The target is an anti-sigma factor antagonist from the Bacteroidota/Chlorobiota group. The site consists of two helical stretches and their neighbouring loops, and the binder is a nanobody, numbered sequentially along its chain rather than by an antibody scheme.

Target: MQFSEERTGKFYVLNVSGRLDASTSSSFEEKLTSIIDSGEKNILINFKELDYISSMGLRVLLQAAKKVKVSQGSISLCEMKDNILEVFDIAGFTQVFQIYKTYNDAVA

Starting binder: QVQLVESGGGLVQAGGSLRLSCAASGRTSGIPSMAWFRQAPGKEREFVAAVNWNGGTKYADSVKGRFTISRDNAKNTVFLQMNSLKPEDTAVYYCAALDLDDGGSYDDVFNYWGQGTQVTVSS

Predicted structure:
């Protein structure tokens, strides 16, 4: 699992590649917690290169969204492959997160 | 561990109604989403409806406007009210739950499934 980071306008962008499963979810949690604790309030996660997400990956994401909301911030998601978006849709997470089809829509 | 038990299935004439129930028991405190799926003979299991703990809902296009999902959080029970039933709705209906407190690795989002209840709609 690989991360890269950038800023675009008001957003702190986290690009995620590979798989979010039991073996990688702790690294994802550490990265998100670090970003939130540094004071970033407008976080965009780019899932363009994400191939798989498990229930553990979903848990990390939801906990991070709760944490940043305490700081009056938000987490937005973009660029999900169809299979990943279907997972979020069925689990009801499209009502929890602001999800954009494209990066450009998310940062506009 | 979570156990899911469906009930309310049966035989009904086209145009009729049924109400399915799914009771969750055991450790239920970490369940943010529950759903109904169905599987007709010779077909893949398909999504029907889901409800999250905040009351948000999602429906498959084929059932929208006819089926209503609801949830009694106090009793950890989810219901599927099925109106205007068609022969195409004939299937085994499965209840499913997502439990975010389960730290195991799973290939599916929903990590708990019931045994299913048969719904048969006669023409």
């Amino acid at each position: 699992m690989q991360f890269s980071e950038e800023r675009t306008g008001k957003f702190y962008v986290l690009n995620v590649s590979g798989r979010l499963d039991a073996s990688t979810s702790s690294s994802f949690e550490e990265k998100l917690t670090s970003i939130i604790d540094s004071g970033e309030k407008n976080i965009l996660i780019n899932f363009k290169e994400l191939d798989y997400i498990s229930s553990m990956g979903l848990r990390v994401l939801l906990q991070a969204a709760k944490k940043v909301k305490v700081s009056q911030g938000s987490i937005s998601l973009c660029e999900m492959k169809d299979n990943i978006l279907e997972v979020f849709d069925i689990a009801g997470f499209t009502q929890v997160f602001q999800i954009y089809k494209t990066y450009n829509d998310a940062v506009a | 561990q979570v156990q899911l038990v469906e009930s309310g299935g049966g035989l009904v004439q086209a145009g009729g109604s049924l109400r399915l129930s799914c009771a969750a028991s055991g450790r239920t405190s970490g369940i943010p989403s529950m759903a109904w799926f169905r599987q007709a003979p010779g077909k893949e299991r398909e999504f029907v409806a889901a409800v999250n703990w905040n009351g948000g809902t999602k429906y498959a296009d084929s059932v929208k406007g006819r089926f209503t999902i609801s949830r009694d959080n106090a009793k950890n029970t989810v219901f599927l009210q099925m109106n205007s039933l068609k022969p195409e709705d004939t299937a085994v209906y499965y209840c499913a739950a997502l439990d975010l407190d389960d730290g195991g690795s799973y290939d599916d989002v929903f990590n708990y499934w019931g045994q299913g209840t048969q719904v048969t709609v006669s023409s």

All structures and effects come from comparing computed models of the complex, and none is measured.

## Design 1: G103L

Binder G103, in CDR3, grazes target M56. When G103L is put into the binder, predicted affinity holds. The leucine packs against target R59 without evident benefit and is not kept.

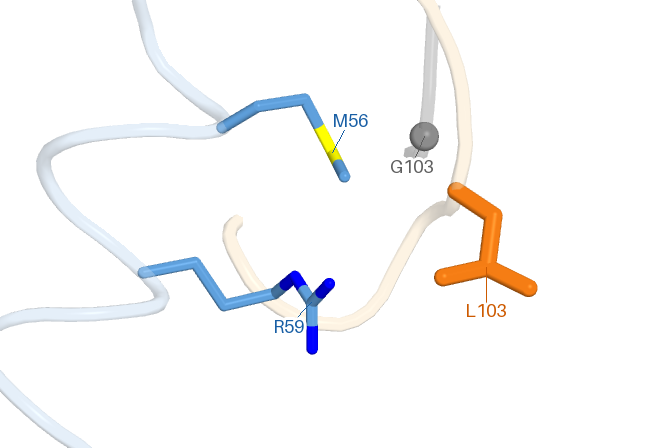
G103L near target M56 and R59, with the old side chain gray, the new one orange and target residues blue. Here and below, any dashes link polar atoms that lie close in one sampled model; the text goes by what most predictions agree on, which may be fewer bonds.

## Design 2: G56T

Binder G56, in CDR2, lightly touches target Q95. With G56T, modelled binding stays put. The threonine hydrogen-bonds to Q95, perhaps gaining little because such bonds compete with water. The running best is unchanged.

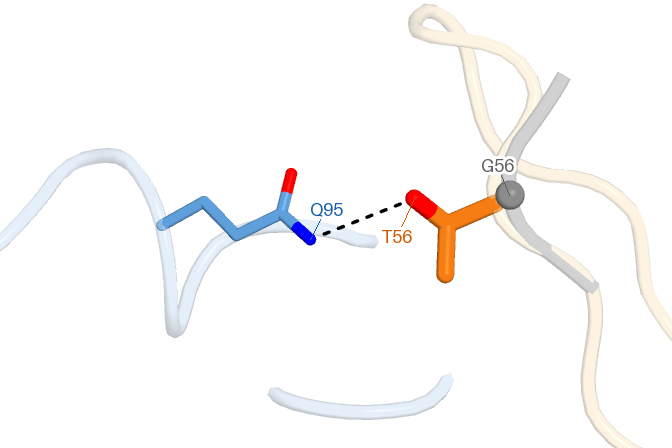
G56T near target Q95, with the old binder laid onto the new pose.

## Design 3: A50G+G56F+G103L

Binder A50 (CDR2), G56 and G103 brush target I90, Q95 and M56, respectively. The A50G+G56F+G103L variant is a weaker predicted binder than the running best. No reliable pose emerges. Since G103L alone is neutral, suspicion falls on the CDR2 substitutions.

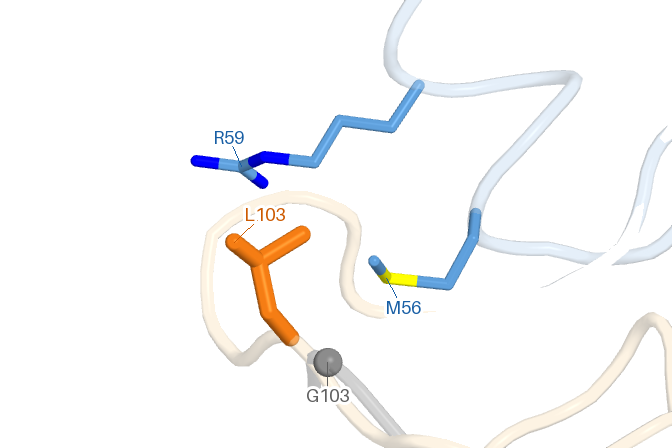
G103L near target M56 and R59.

## Design 4: A50P+G103R

Binder A50 and G103 make only marginal contact with target I90 and M56. Carrying A50P+G103R, the binder is expected to attach less firmly. The pose is uncertain. Proline may disturb the strand at position 50, but its effect is not isolated.

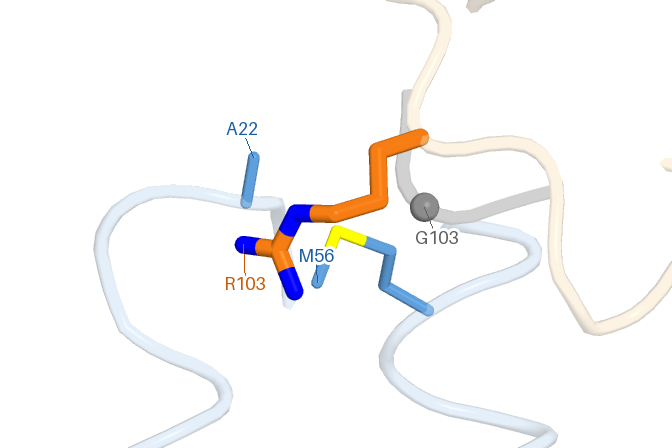
G103R near target A22 and M56, laid onto the earlier design's pose.

## Design 5: D99S

Binder D99, in CDR3, has no steady target contact. For the D99S variant, predicted binding strength grows, making it the running best. The serine also lacks steady contact, but binder P32 now packs on target F93 and binder N111 on target S55. Binder S33 moves its hydrogen bond from the backbone of target A91 to that of I90. Removing a charge may let the acidic loop settle differently.

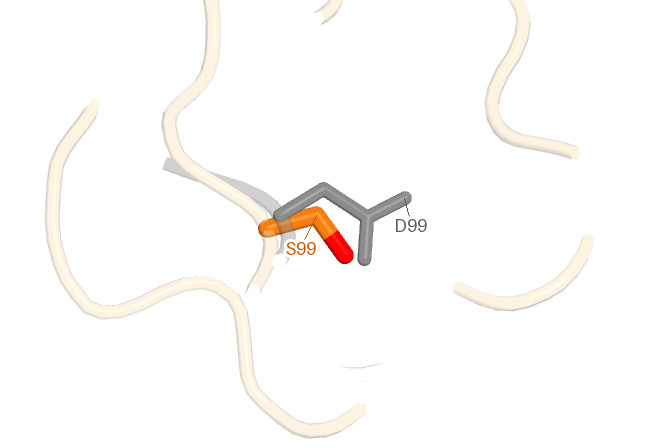
D99S, with no target residue close enough to draw.

## Design 6: L98F+D102E

In CDR3, L98 packs on target S55 and A91, and D102 grazes target R59. When L98F+D102E is introduced, predicted affinity falls. The model cannot place this binder confidently. Phenylalanine may crowd the interface, though either substitution could be responsible.

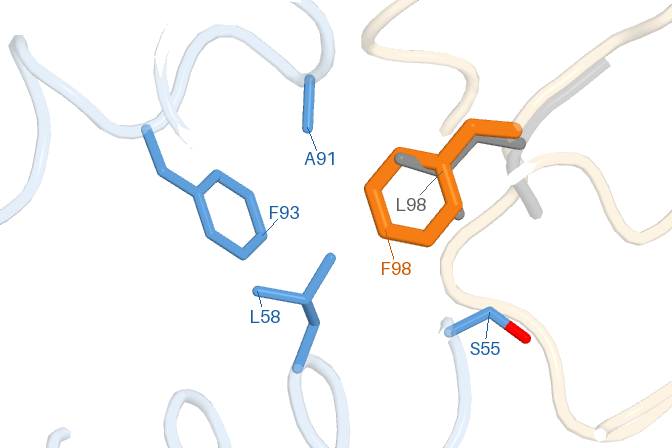
L98F near target S55, L58, A91 and F93.

## Design 7: D101S

The backbone of binder D101, in CDR3, hydrogen-bonds to target R59. If D101S is made, computed binding stays level. The serine only skims R59, suggesting that the bond is dispensable. The substitution is not kept.

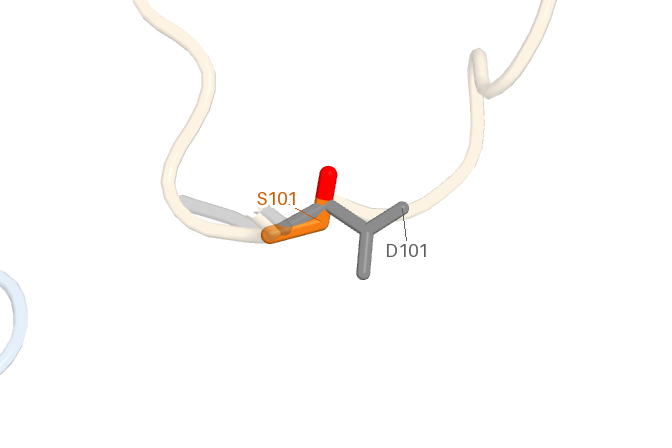
D101S, with no target residue close enough to draw.

## Design 8: W53A

Binder W53, in CDR2, lightly touches target A91, G92 and V96. The W53A variant is predicted to bind about as well as the running best. Alanine makes no steady contact, and binder L100 leaves target F93. The large ring apparently contributes little, but W53 stays.

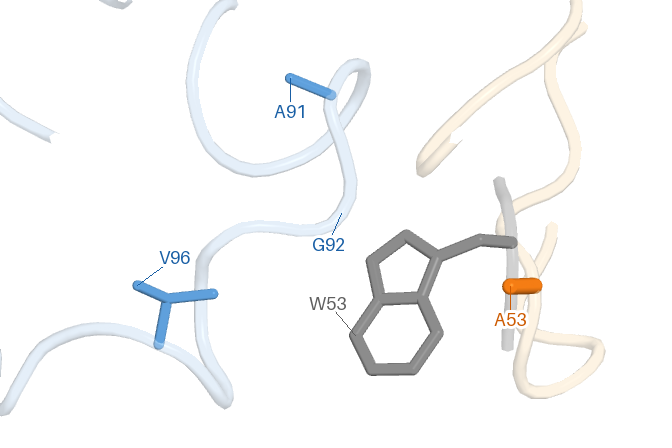
W53A near target A91, G92 and V96.

## Design 9: N52W

Binder N52, in CDR2, packs on target G92. Carrying N52W, the binder is expected to attach more firmly, and this becomes the running best. Tryptophan covers target I90, A91, G92 and Q95 and hydrogen-bonds to the I90 backbone. Side-chain-free G92 probably lets the broad ring lie close. Binder D108 also gains a backbone hydrogen bond to target Y52.

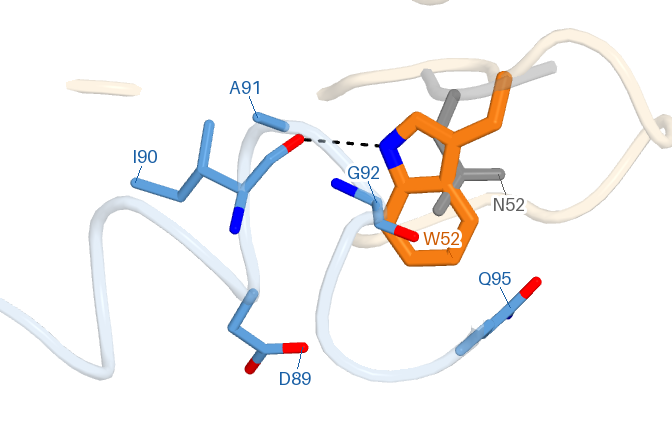
N52W near target D89, I90, A91, G92 and Q95.

## Design 10: A50M+D107Q

Binder A50 brushes target I90, while the backbone of D107 (CDR3) hydrogen-bonds to target Y52. For the A50M+D107Q variant, predicted binding strength shrinks sharply. No trustworthy pose results. Every replacement of A50 coincides with an uncertain pose, but none is tested alone.

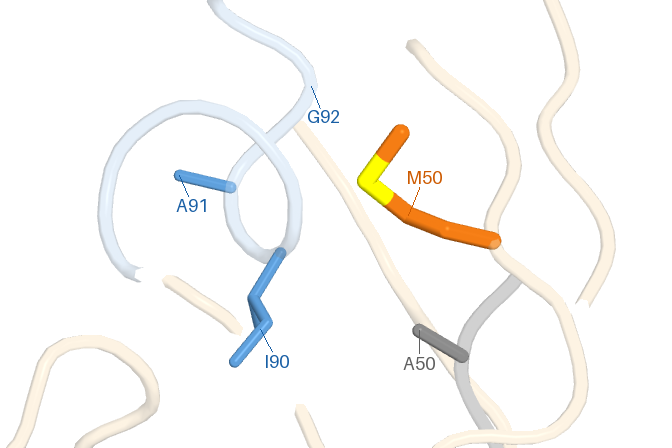
A50M near target I90, A91 and G92.

## Design 11: N54D+K58V

In CDR2, N54 hydrogen-bonds to target Q95, and K58 packs on target D89 and I90, forming a salt bridge with D89. With N54D+K58V, predicted affinity drops steeply. The pose is unresolved. Valine cannot form the salt bridge, and the added acid may compound that loss.

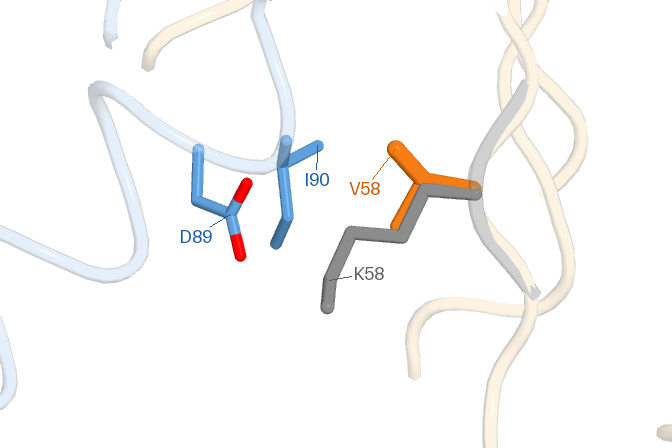
K58V near target D89 and I90, laid onto the earlier design's pose.

## Design 12: W52F

Binder W52 covers target I90, A91, G92 and Q95 and bonds to the I90 backbone. If W52F is made, modelled binding goes down. Phenylalanine packs only on A91 and G92 and loses the hydrogen bond. Tryptophan's larger surface and ring NH probably both matter, so W52 stays.

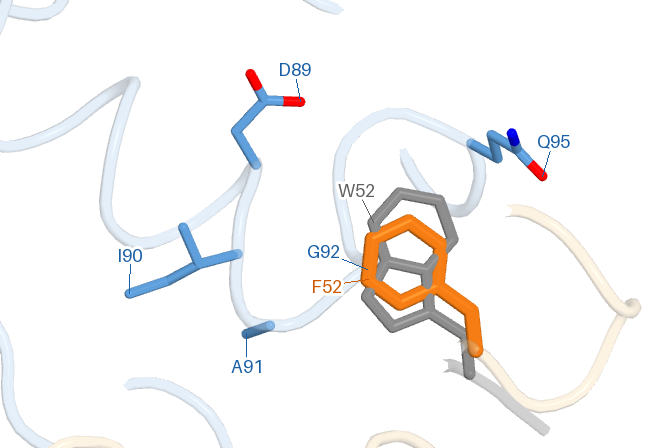
W52F near target D89, I90, A91, G92 and Q95.

## Design 13: P32W+D102P+G104V

Binder P32 (CDR1) grazes target F93, D102 grazes target R59, and G104 (CDR3) has no steady contact. The P32W+D102P+G104V variant is a stronger predicted binder and becomes the running best. W32 packs on target L62, F93 and V96 and hydrogen-bonds to the A91 backbone, a bond that binder S33 loses. The other two positions remain peripheral. Covering this hydrophobic patch is a plausible cause, although no substitution is isolated.

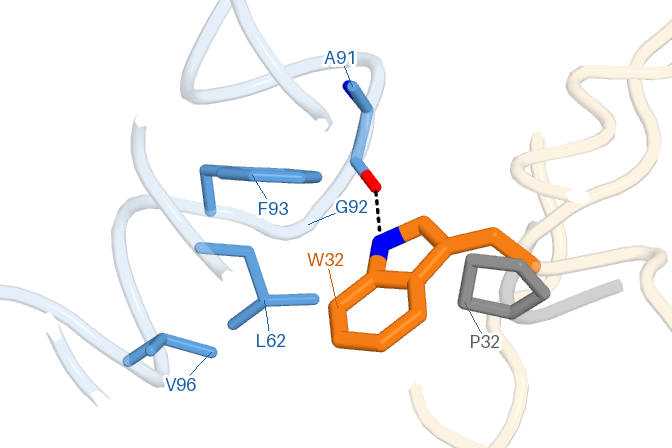
P32W near target L62, A91, G92, F93 and V96.

## Design 14: S33K+Y106F+D107E

Binder S33 (CDR1) brushes target A91, and Y106 (CDR3) brushes target S54, S55 and M56. Binder D107 hydrogen-bonds with target A22 and Y52, close to the like-charged D21. Carrying S33K+Y106F+D107E, the binder is expected to attach far less firmly.

The pose shifts. F106 packs on target S54, S55, L58 and V87, but K33 makes only slight contact and E107 none that is steady. Binder W52 and framework F47 lose their bond and packing, respectively, with target I90. The new packing apparently cannot offset these losses.

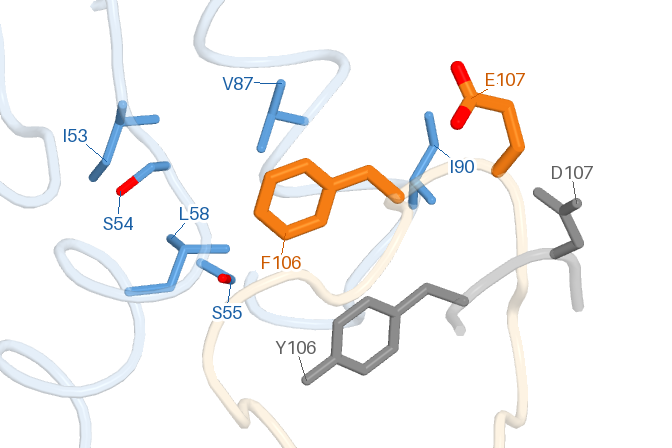
Y106F+D107E near target I53, S54, S55, L58, V87 and I90, with the old binder laid onto the new pose.

## Design 15: G103D+Y106R

Binder G103 now has no steady contact, and Y106 skims target S54, S55 and M56. For the G103D+Y106R variant, predicted binding strength grows, and both substitutions are carried forward. D103 has no steady contact and R106 only grazes S55, so their own contacts do not explain the gain. Binder D107 adds packing on target D21 and a hydrogen bond to S54, suggesting a better-seated loop.

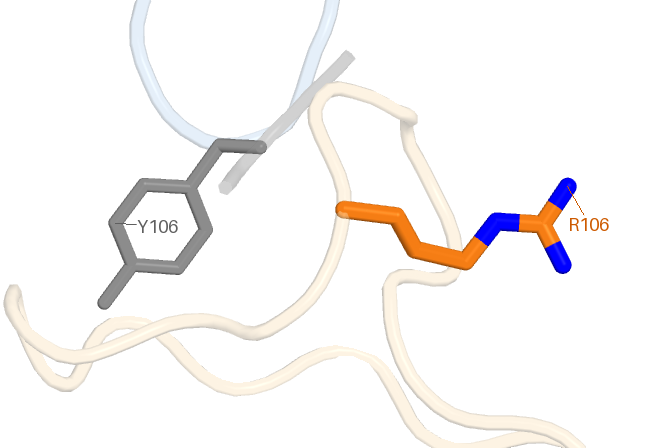
Y106R, with the old binder laid onto the new pose and no target residue close enough to draw.

## Design 16: D108H+N111F

In CDR3, D108 hydrogen-bonds with target Y52 and S55, and N111 with S55. When D108H+N111F is put into the binder, predicted affinity falls. H108 merely brushes Y52, F111 brushes target I90, and binder D107 loses its bond to target S54. Dismantling this polar network is the likely cost.

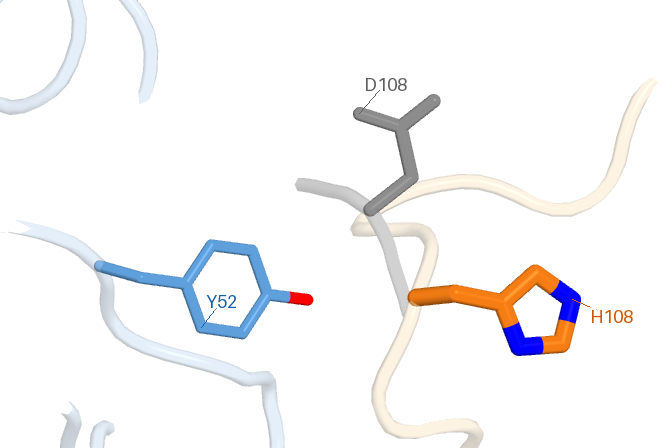
D108H near target Y52, with the old binder laid onto the new pose.

## Design 17: K58Y+L100Q+V109P

Binder K58 forms a salt bridge with target D89, while CDR3 residues L100 and V109 pack on target R59 and V87. With K58Y+L100Q+V109P, modelled binding goes down sharply. Y58 packs on target D89 and I90 without the salt bridge, Q100 moves to target L62, and P109 stays on V87. Binder D107 loses contacts with target D21 and S54. The missing charge pair may contribute, as in design 11, but neither design isolates it.

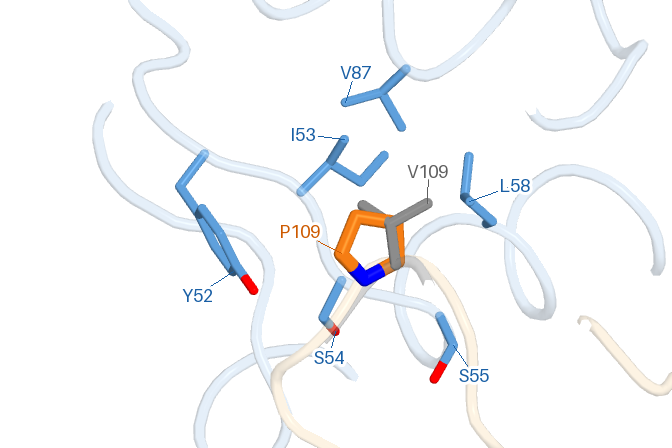
V109P near target Y52, I53, S54, S55, L58 and V87.

## Design 18: V109H

Binder V109 packs on target V87. The V109H variant is a weaker predicted binder than the running best. Histidine keeps that contact, adds packing on target Y52 and hydrogen-bonds to the I53 backbone. The contacts do not explain the decline, though a larger polar ring may suit this nonpolar spot poorly.

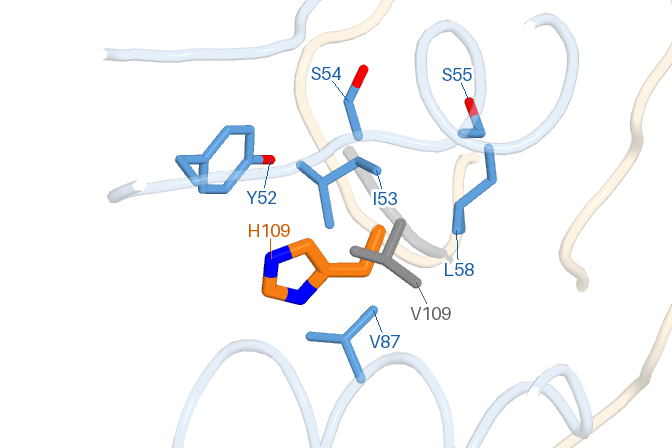
V109H near target Y52, I53, S54, S55, L58 and V87.

## What the target wants

The overall best is design 15, carrying P32W+N52W+D99S+D102P+G103D+G104V+Y106R. It has a confidently modelled interface and is predicted to bind far better than the starting binder.

Final binder: QVQLVESGGGLVQAGGSLRLSCAASGRTSGIWSMAWFRQAPGKEREFVAAVWWNGGTKYADSVKGRFTISRDNAKNTVFLQMNSLKPEDTAVYYCAALSLDPDVSRDDVFNYWGQGTQVTVSS

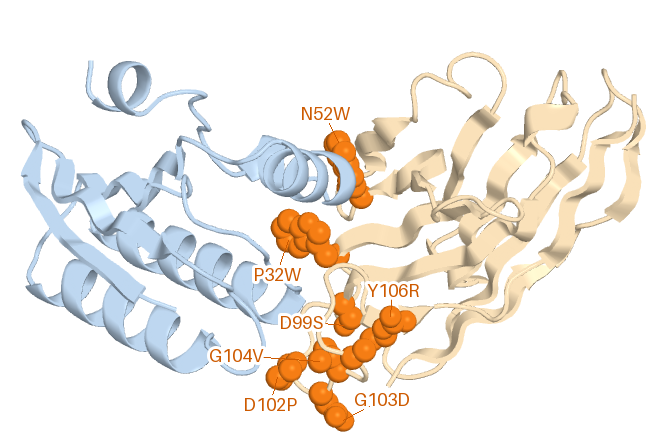
The final complex, with the target pale blue, the binder pale orange and side chains that differ from the start as orange spheres.

The predictions favor tryptophan at binder position 52, lying across target I90 to G92 and Q95 and bonding to the backbone. With less direct evidence, they favor another at position 32, over target L62, F93 and V96. Nonpolar binder F47 and F110 cover target I90, while V109 meets V87 and L100 meets R59. The polar contacts call for a positive charge at binder 58, facing target D89, and short hydrogen-bonding side chains at binder 107, 108 and 111, along target A22, Y52, S54 and S55. Away from direct contact, serine is preferred to aspartate at binder 99.

The predictions argue against phenylalanine at binder 52 and histidine at 109. Replacing binder A50, K58, D107 or D108 also looks risky, although each is changed only in combination. Extra contacts alone, as at binder 56, 103 and 109, bring no predicted gain.